Nanobody substitutions against a bacterial polynucleotide kinase

The nanobody covers a surface of bacterial polynucleotide kinase made mostly of loops, with a short stretch of helix at one edge. The structures and binding effects described here are all inferred by computation, and none has been measured.

Target sequence: MVRKKPTVIFDFDGVINSYVSGWTGADNTPDPPVEGIREAIAQIRHYYRVVVVSSRCYQPGGIEAIRAWLDKYDIAVDDVTDEKPPAKVLVDDRAILFDGNATVLLDKINTFQPWTKRNKSNETGRRIKP

Starting nanobody: QVQLQESGGGLVQAGGSLRLSCAASGRTDGLHIVGWFRQAPGTEREFVAAIFWSVGSKYYADSVKGRFTISIDKAKNTVYLQMNSLKPEDTAVYYCAAAYRLGSGRGYEYWGQGTQVTVSS

A model of the two together, with the target as the first chain:
């Protein structure tokens, strides 16, 4: 009898892949990993099934490119897929932590910045000016 | 718009060192990332190193990791690439590039003119 681990979904670009070259096509993955992500995923997989879901997965060659890239950097995951499974949580660099207050969503979207652009002092409630 | 100017290229013997500079002028507030790319004749331009302007995280291509160091002096709006233990295969034109947004299909929009690095045996 095989016991199932709960699933955690990881985005690829900006979470696992550093994405420092920007977009170069769904089947081209020239960038190094996010620092520390290999070790973090290895630790997480002791407790959870790790599934990678990326917009690349919906495009020709995208899943294959992600798998080859993961093999190149020895990053073991449980699946790479274009279908979002039931999951405990998503790890995504472009997500809003929804706290149940729908009335502030537009403002949160308008002021969103990915982790690679944020400054901790700017995150203390100040709006980001254009 | 930001304007980028590279300097520091030249001829160096294998095992030697060079430091490239990328001076940013114009609108530098709000920069997301500055990167170094290189292109040798007959090849596609390849990523070398990048630094995120705000968080300071640094990333390197596998071929240069441990030999090259990217850094930033925000007071001078200048990004550096220290290149040590140079090899003939590092010979290329090196380009500095910058973006205010990187993601959702976006890449680097601003590029310098390039500086030639030649590594002889």
């Amino acid at each position: 009898m095989v016991r199932k681990k709960p699933t955690v979904i990881f985005d690829f670009d900006g979470v696992i892949n550093s994405y420092v070259s920007g977009w170069t096509g769904a089947d081209n993955t020239p960038d190094p990993p996010v620092e520390g992500i290999r070790e973090a995923i290895a630790q997480i997989r002791h407790y959870y099934r790790v599934v990678v879901v990326s917009s690349r997965c919906y495009q020709p060659g995208g899943i294959e490119a992600i798998r080859a890239w993961l093999d190149k950097y020895d990053i073991a995951v449980d699946d790479v897929t274009d279908e979002k499974p039931p999951a405990k949580v998503l790890v995504d660099d472009r997500a809003i932590l929804f706290d149940g207050n729908a009335t502030v969503l537009l403002d949160k979207i308008n002021t969103f910045q990915p982790w690679t652009k944020r400054n901790k002092s700017n995150e203390t409630g100040r709006r980001i000016k254009p | 718009q930001v304007q980028l100017q590279e300097s520091g290229g030249g001829l160096v013997q294998a095992g030697g060192s060079l430091r490239l500079s990328c001076a940013a002028s114009g609108r530098t507030d709000g920069l997301h990332i500055v990167g170094w790319f290189r292109q040798a004749p007959g090849t596609e331009r390849e990523f070398v190193a990048a630094i995120f302007w705000s968080v300071g995280s640094k990333y390197y291509a596998d071929s240069v990791k441990g030999r090259f160091t990217i850094s930033i002096d925000k007071a001078k709006n200048t990004v550096y690439l220290q290149m040590n233990s140079l090899k003939p295969e590092d010979t290329a034109v090196y380009y500095c590039a910058a973006a205010y947004r990187l993601g959702s299909g976006r890449g680097y929009e601003y590029w310098g003119q390039g500086t030639q690095v030649t590594v002889s045996s």

Residues are numbered sequentially along each chain, without an antibody numbering scheme. The covered surface includes the target's loop segments Ser18 to Gly22, Asp31 to Glu35 and Pro114 to Arg118, along with Arg94 and the helical Lys72 and Tyr73. The nanobody meets it with its three variable loops, CDR1 to CDR3, and part of its framework. Every substitution is in the nanobody, and each design is compared with the parent sequence, meaning the best one so far.

Problem 1. What does Y100F+Y108S do in CDR3?

Solution. The pair is predicted to be strongly deleterious, with no reliable bound structure. In the parent, Tyr108 hydrogen-bonds to the backbone of target Val20 and rests against Val20 and Ser21, a reach serine probably lacks. Tyr100 bonds to target Lys117 through its backbone, which phenylalanine could also do, but the two effects are not separated.

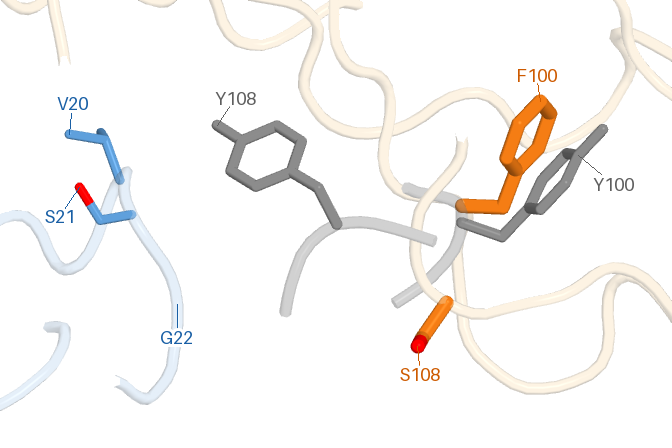
Y100F+Y108S overlaid on the parent pose near target Val20, Ser21 and Gly22, with old side chains gray, new ones orange and target residues blue. Dashes in these pictures mark polar contacts in a single prediction; the description keeps to bonds found in a majority of the models.

Problem 2. How does Y59F+L102V fare?

Solution. A large deleterious effect is predicted, and the complex cannot be modelled with confidence. Tyr59 in CDR2 lies against target Ser18, Val20, Pro32 and Val34 and hydrogen-bonds to the Glu35 backbone. Leu102 in CDR3 contacts target Tyr19, Val20 and Gly22. Removing the tyrosine hydroxyl or shortening the leucine could each matter.

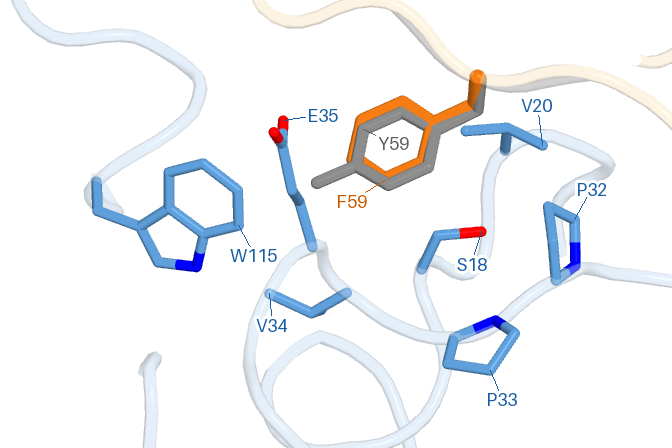
Y59F near target Ser18, Val20, Pro32, Val34 and Glu35.

Problem 3. What follows from F52I+S57N in CDR2?

Solution. This design is predicted to be strongly deleterious and has no dependable pose. Phe52 sits against target Val20 and Thr116, spanning two loops, whereas Ser57 only grazes target Trp115. The lost ring is the likelier cause, though this pair cannot establish that.

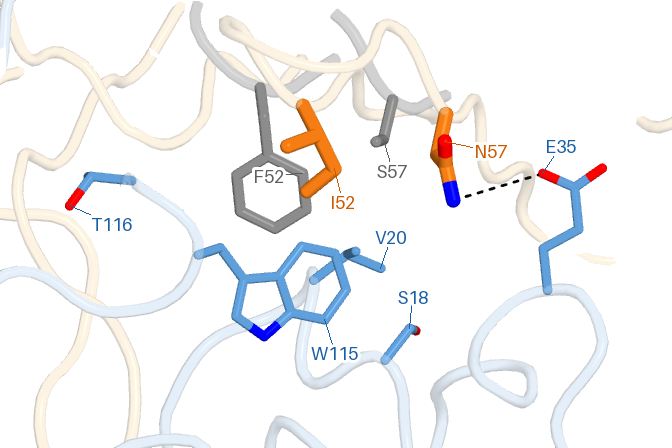
F52I+S57N near target Val20, Trp115 and Thr116.

Problem 4. What about F52I alone?

Solution. It too is predicted to be strongly deleterious, so S57N is not needed to lose the pose. Isoleucine remains hydrophobic, which suggests that bridging target Val20 and Thr116 depends on the size and flat shape of phenylalanine.

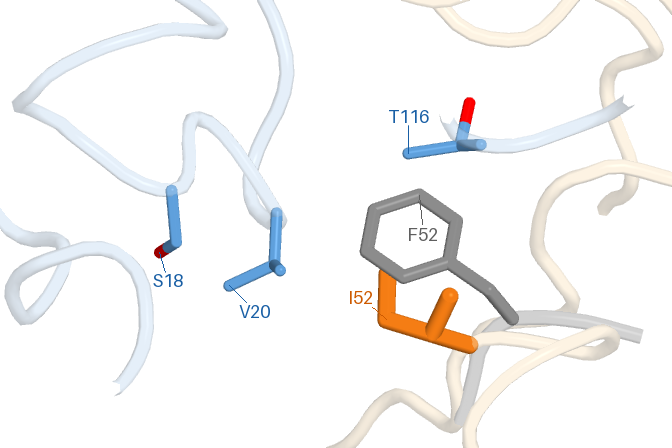
F52I beside target Ser18, Val20 and Thr116.

Problem 5. What is the effect of G30S+G107V?

Solution. The predicted effect is severely deleterious, leaving the binding position uncertain. Gly30 in CDR1 just brushes target Lys117, and Gly107 in CDR3 does the same at target Gly22. Such light contacts do not explain the result. One or both loops may need glycine's compactness or backbone freedom.

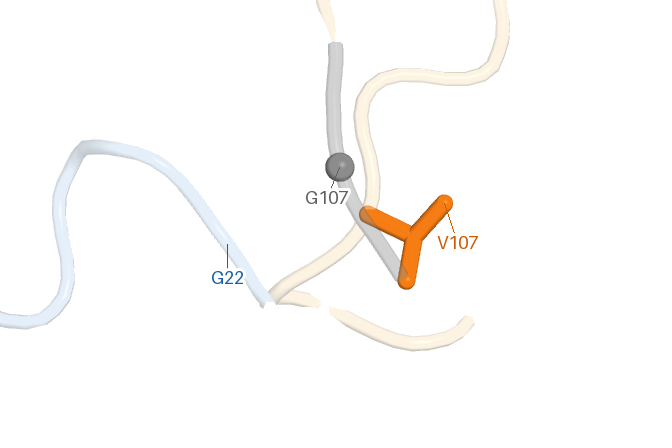
G107V beside target Gly22.

Problem 6. How does S54G+R106S compare with the parent sequence?

Solution. It is predicted to be beneficial and becomes the parent sequence. In CDR2, Gly54 gives up serine's hydrogen bonds to the backbone of target Lys117 and Arg118, keeping only faint contact. However, neighboring Val55 gains a backbone-to-backbone bond with target Arg118, and the Gly103 backbone gains one with target Tyr19. In CDR3, Ser106 retains arginine's backbone bond to target Trp23. The loops may settle differently, but neither substitution can be credited alone.

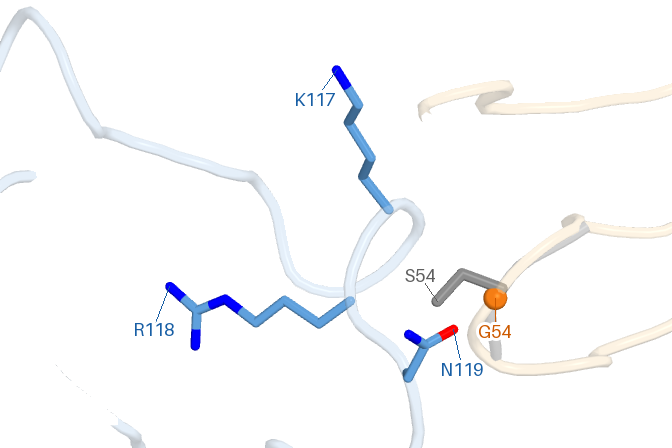
S54G beside target Lys117, Arg118 and Asn119.

Problem 7. What happens with Y59N+L102M?

Solution. The combination is predicted to be strongly deleterious, and no credible complex emerges. Asparagine offers little to replace the Tyr59 ring against target Ser18, Val20, Pro32 and Val34. Leu102 contacts target Val20 and Gly22 and makes a backbone bond to Arg94; how methionine would serve there alone is unknown.

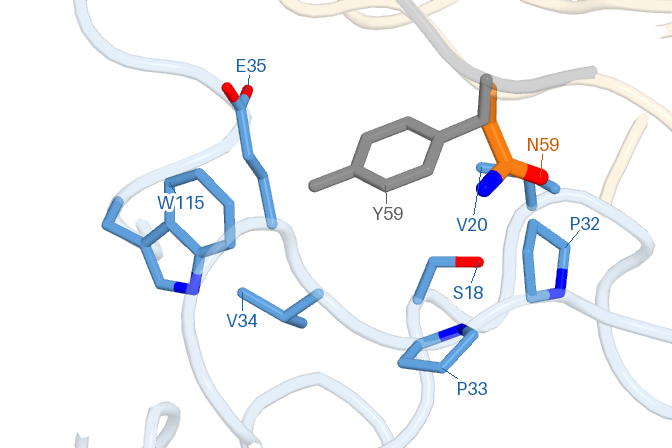
Y59N overlaid on the parent pose near target Ser18, Val20, Pro32 and Val34.

Problem 8. What does D29S+S57Y do?

Solution. This pair is predicted to be strongly beneficial, and both substitutions join the parent sequence. Where Ser57 hardly reaches target Trp115, Tyr57 lies against it, although the Val55 backbone bond to target Arg118 disappears. Position 29 in CDR1 has no lasting target contact before or after. Aromatic packing is therefore the plausible source of the gain, without being isolated.

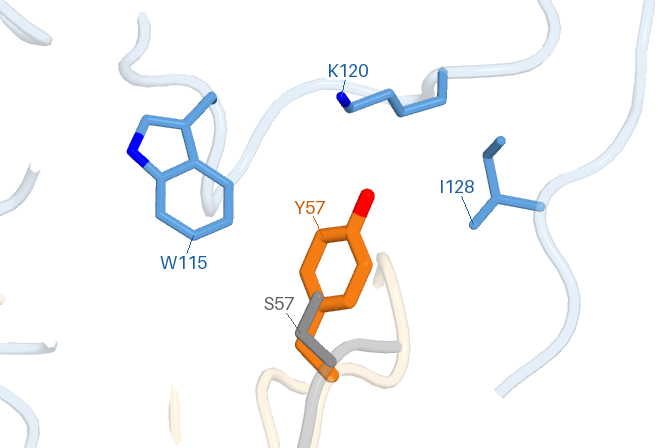
S57Y near target Trp115, Lys120 and Ile128.

Problem 9. How does S104G in CDR3 fare?

Solution. The substitution is predicted to be beneficial and is carried forward. A glancing contact with target Tyr19 gives way to one with target Arg94, and the Gly103 backbone bond to Tyr19 is lost. These contacts do not account for the gain; glycine may let the loop turn with less strain.

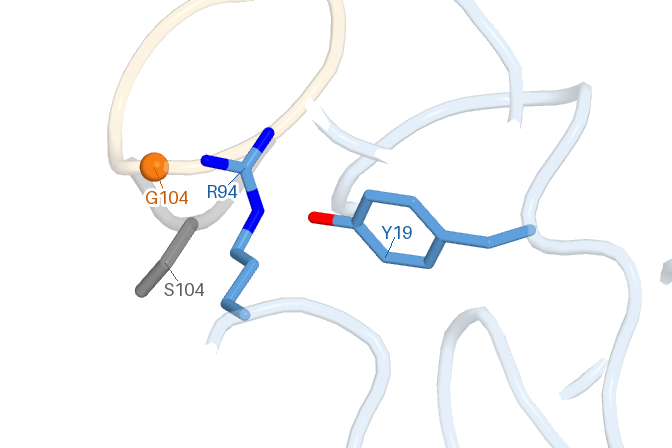
S104G near target Tyr19 and Arg94.

Problem 10. What follows from Y59W+Y108K?

Solution. A strongly deleterious effect is predicted, without a trustworthy pose. Tryptophan is bulkier than Tyr59 and lacks the hydroxyl that can reach the target Glu35 backbone. Lysine puts a flexible, charged chain where Tyr108 rests on target Ser21 and bonds to the Val20 backbone. Either could be responsible.

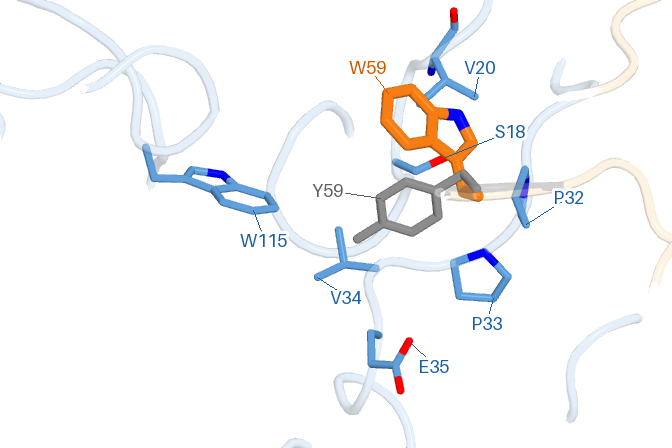
Y59W overlaid on the parent pose near target Val20, Pro32, Val34 and Glu35.

Problem 11. What is the effect of Y57M+Y59V?

Solution. The design is predicted to be strongly deleterious. Met57 still lies against target Trp115. Val59 keeps target Val20 and Pro32 but loses Ser18, Val34 and the Glu35 hydrogen bond, and framework Asp62 loses its salt bridge to target Lys72. The lost contacts suggest valine is too short, though methionine may contribute.

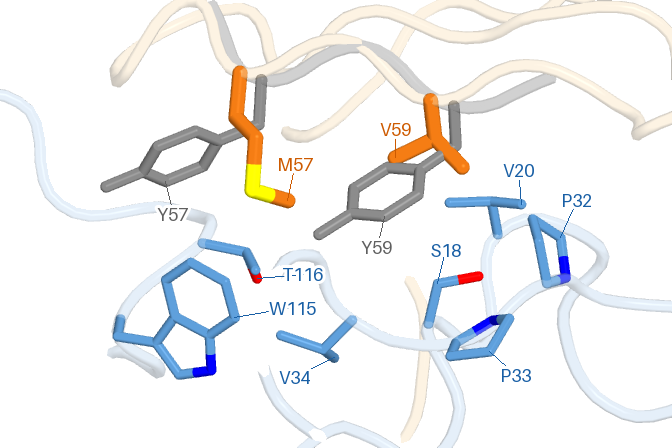
Y57M+Y59V near target Val20, Pro32, Val34 and Trp115.

Problem 12. How does Y59F+L102N compare?

Solution. It is predicted to be severely deleterious, with no well-defined bound structure. Phenylalanine cannot make the side-chain bond from position 59 to target Glu35, and asparagine puts a polar amide where Leu102 covers target Val20 and Gly22. Since Y59F again accompanies a change at 102, the hydroxyl's own importance stays unresolved.

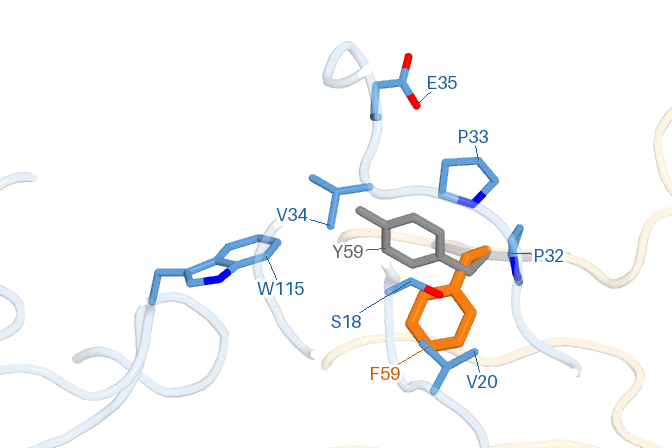
Y59F overlaid on the parent pose near target Val20, Pro32, Val34 and Glu35.

Problem 13. What happens with Y57S+Y100N?

Solution. A large deleterious effect is predicted. Asn100 preserves the backbone bond to target Lys117, while Ser57 falls back to skimming target Trp115. The Val55 bond to target Arg118 returns without rescuing the design. This supports a role for packing at 57, although losing the Tyr100 ring may also cost something.

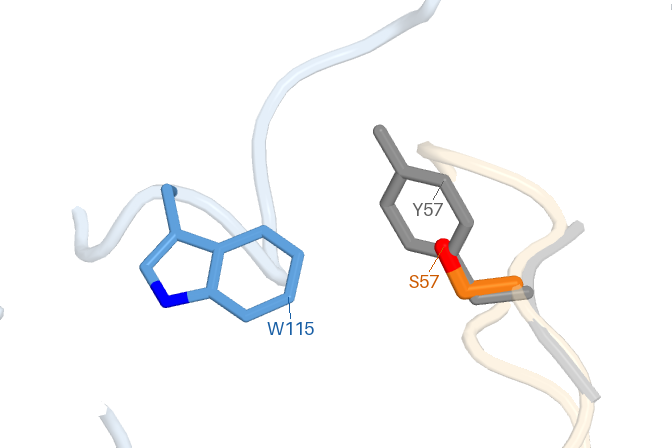
Y57S beside target Trp115.

Problem 14. What does Y59L+G103F do?

Solution. Together they are predicted to be strongly deleterious, and the placement of the nanobody becomes unreliable. Leucine probably cannot span the Tyr59 site from target Ser18 to Glu35. Gly103 lightly contacts target Tyr19 and Arg94, where a ring might crowd the interface or distort CDR3.

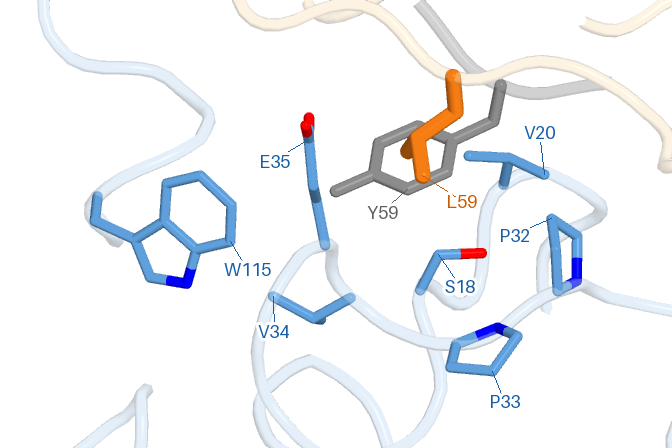
Y59L near target Ser18, Val20, Pro32, Val34 and Glu35.

Problem 15. What about Y59N alone?

Solution. By itself it is predicted to be strongly deleterious, again without a dependable pose. Asparagine can form hydrogen bonds, but it is probably too small and polar to cover target Val20, Pro32 and Val34 while reaching Glu35. Tyrosine's combination of ring and distant hydroxyl fits all the results at this position.

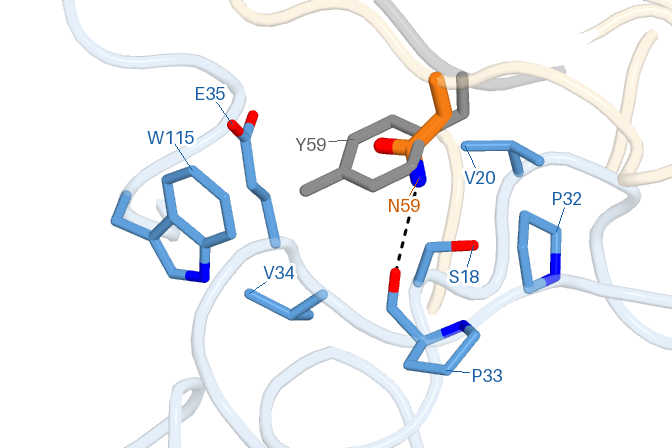
Y59N near target Ser18, Val20, Pro32, Val34 and Glu35.

Problem 16. How does H32N+G104S fare?

Solution. The pair is predicted to be strongly deleterious. In CDR1, Asn32 keeps histidine's hydrogen bond to target Thr116 and its contact with Lys117, but no longer packs against Thr116. Ser104 shifts from target Arg94 back toward Tyr19, and the Leu102 backbone bond to Arg94 is lost. Reversing S104G probably explains part of the decline, and the missing histidine ring may add to it.

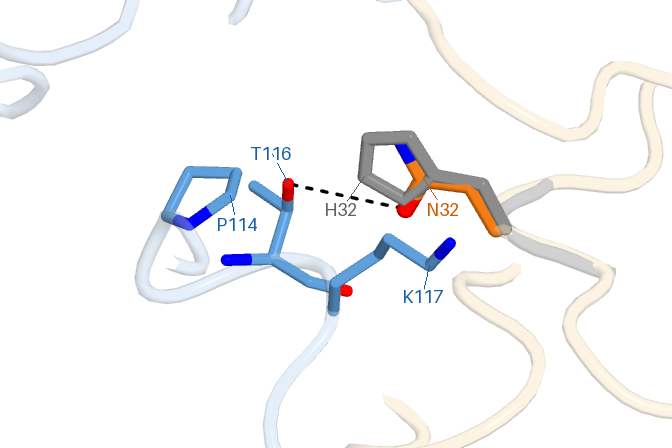
H32N near target Pro114, Thr116 and Lys117.

The best design overall is that of Problem 9, carrying D29S+S54G+S57Y+S104G+R106S. It is predicted to be a large improvement on the start, with a confidently modelled interface.

Final nanobody: QVQLQESGGGLVQAGGSLRLSCAASGRTSGLHIVGWFRQAPGTEREFVAAIFWGVGYKYYADSVKGRFTISIDKAKNTVYLQMNSLKPEDTAVYYCAAAYRLGGGSGYEYWGQGTQVTVSS

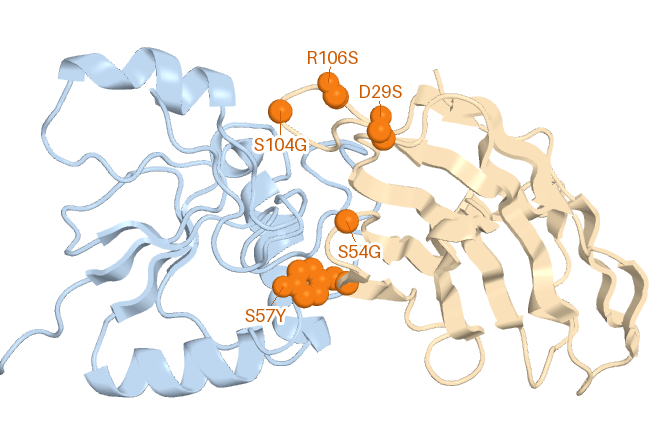
The final complex, with the target pale blue, the nanobody pale orange and side chains that differ from the start as orange spheres.

The predictions favor a hydrophobic enclosure around target Val20, formed by nanobody Ile33, Phe47, Ala50, Phe52, Tyr59 and Leu102. The clearest requirements are phenylalanine at 52, bridging to target Thr116, and tyrosine at 59, extending over target Pro32 and Val34 to Glu35. A large side chain at 57, tyrosine in the best design, appears to suit target Trp115, and glycine is preferred over serine at 104.

With less certainty, the predictions favor keeping His32 against target Thr116, Tyr108 beside target Val20 and Ser21, Tyr100 by target Lys117, and an acidic Asp62 opposite target Lys72. They argue against shrinking the aromatic contacts, against adding bulk at glycines 30, 103 and 107, which are changed only in pairs, and against assuming that an extra hydrogen bond makes up for lost packing.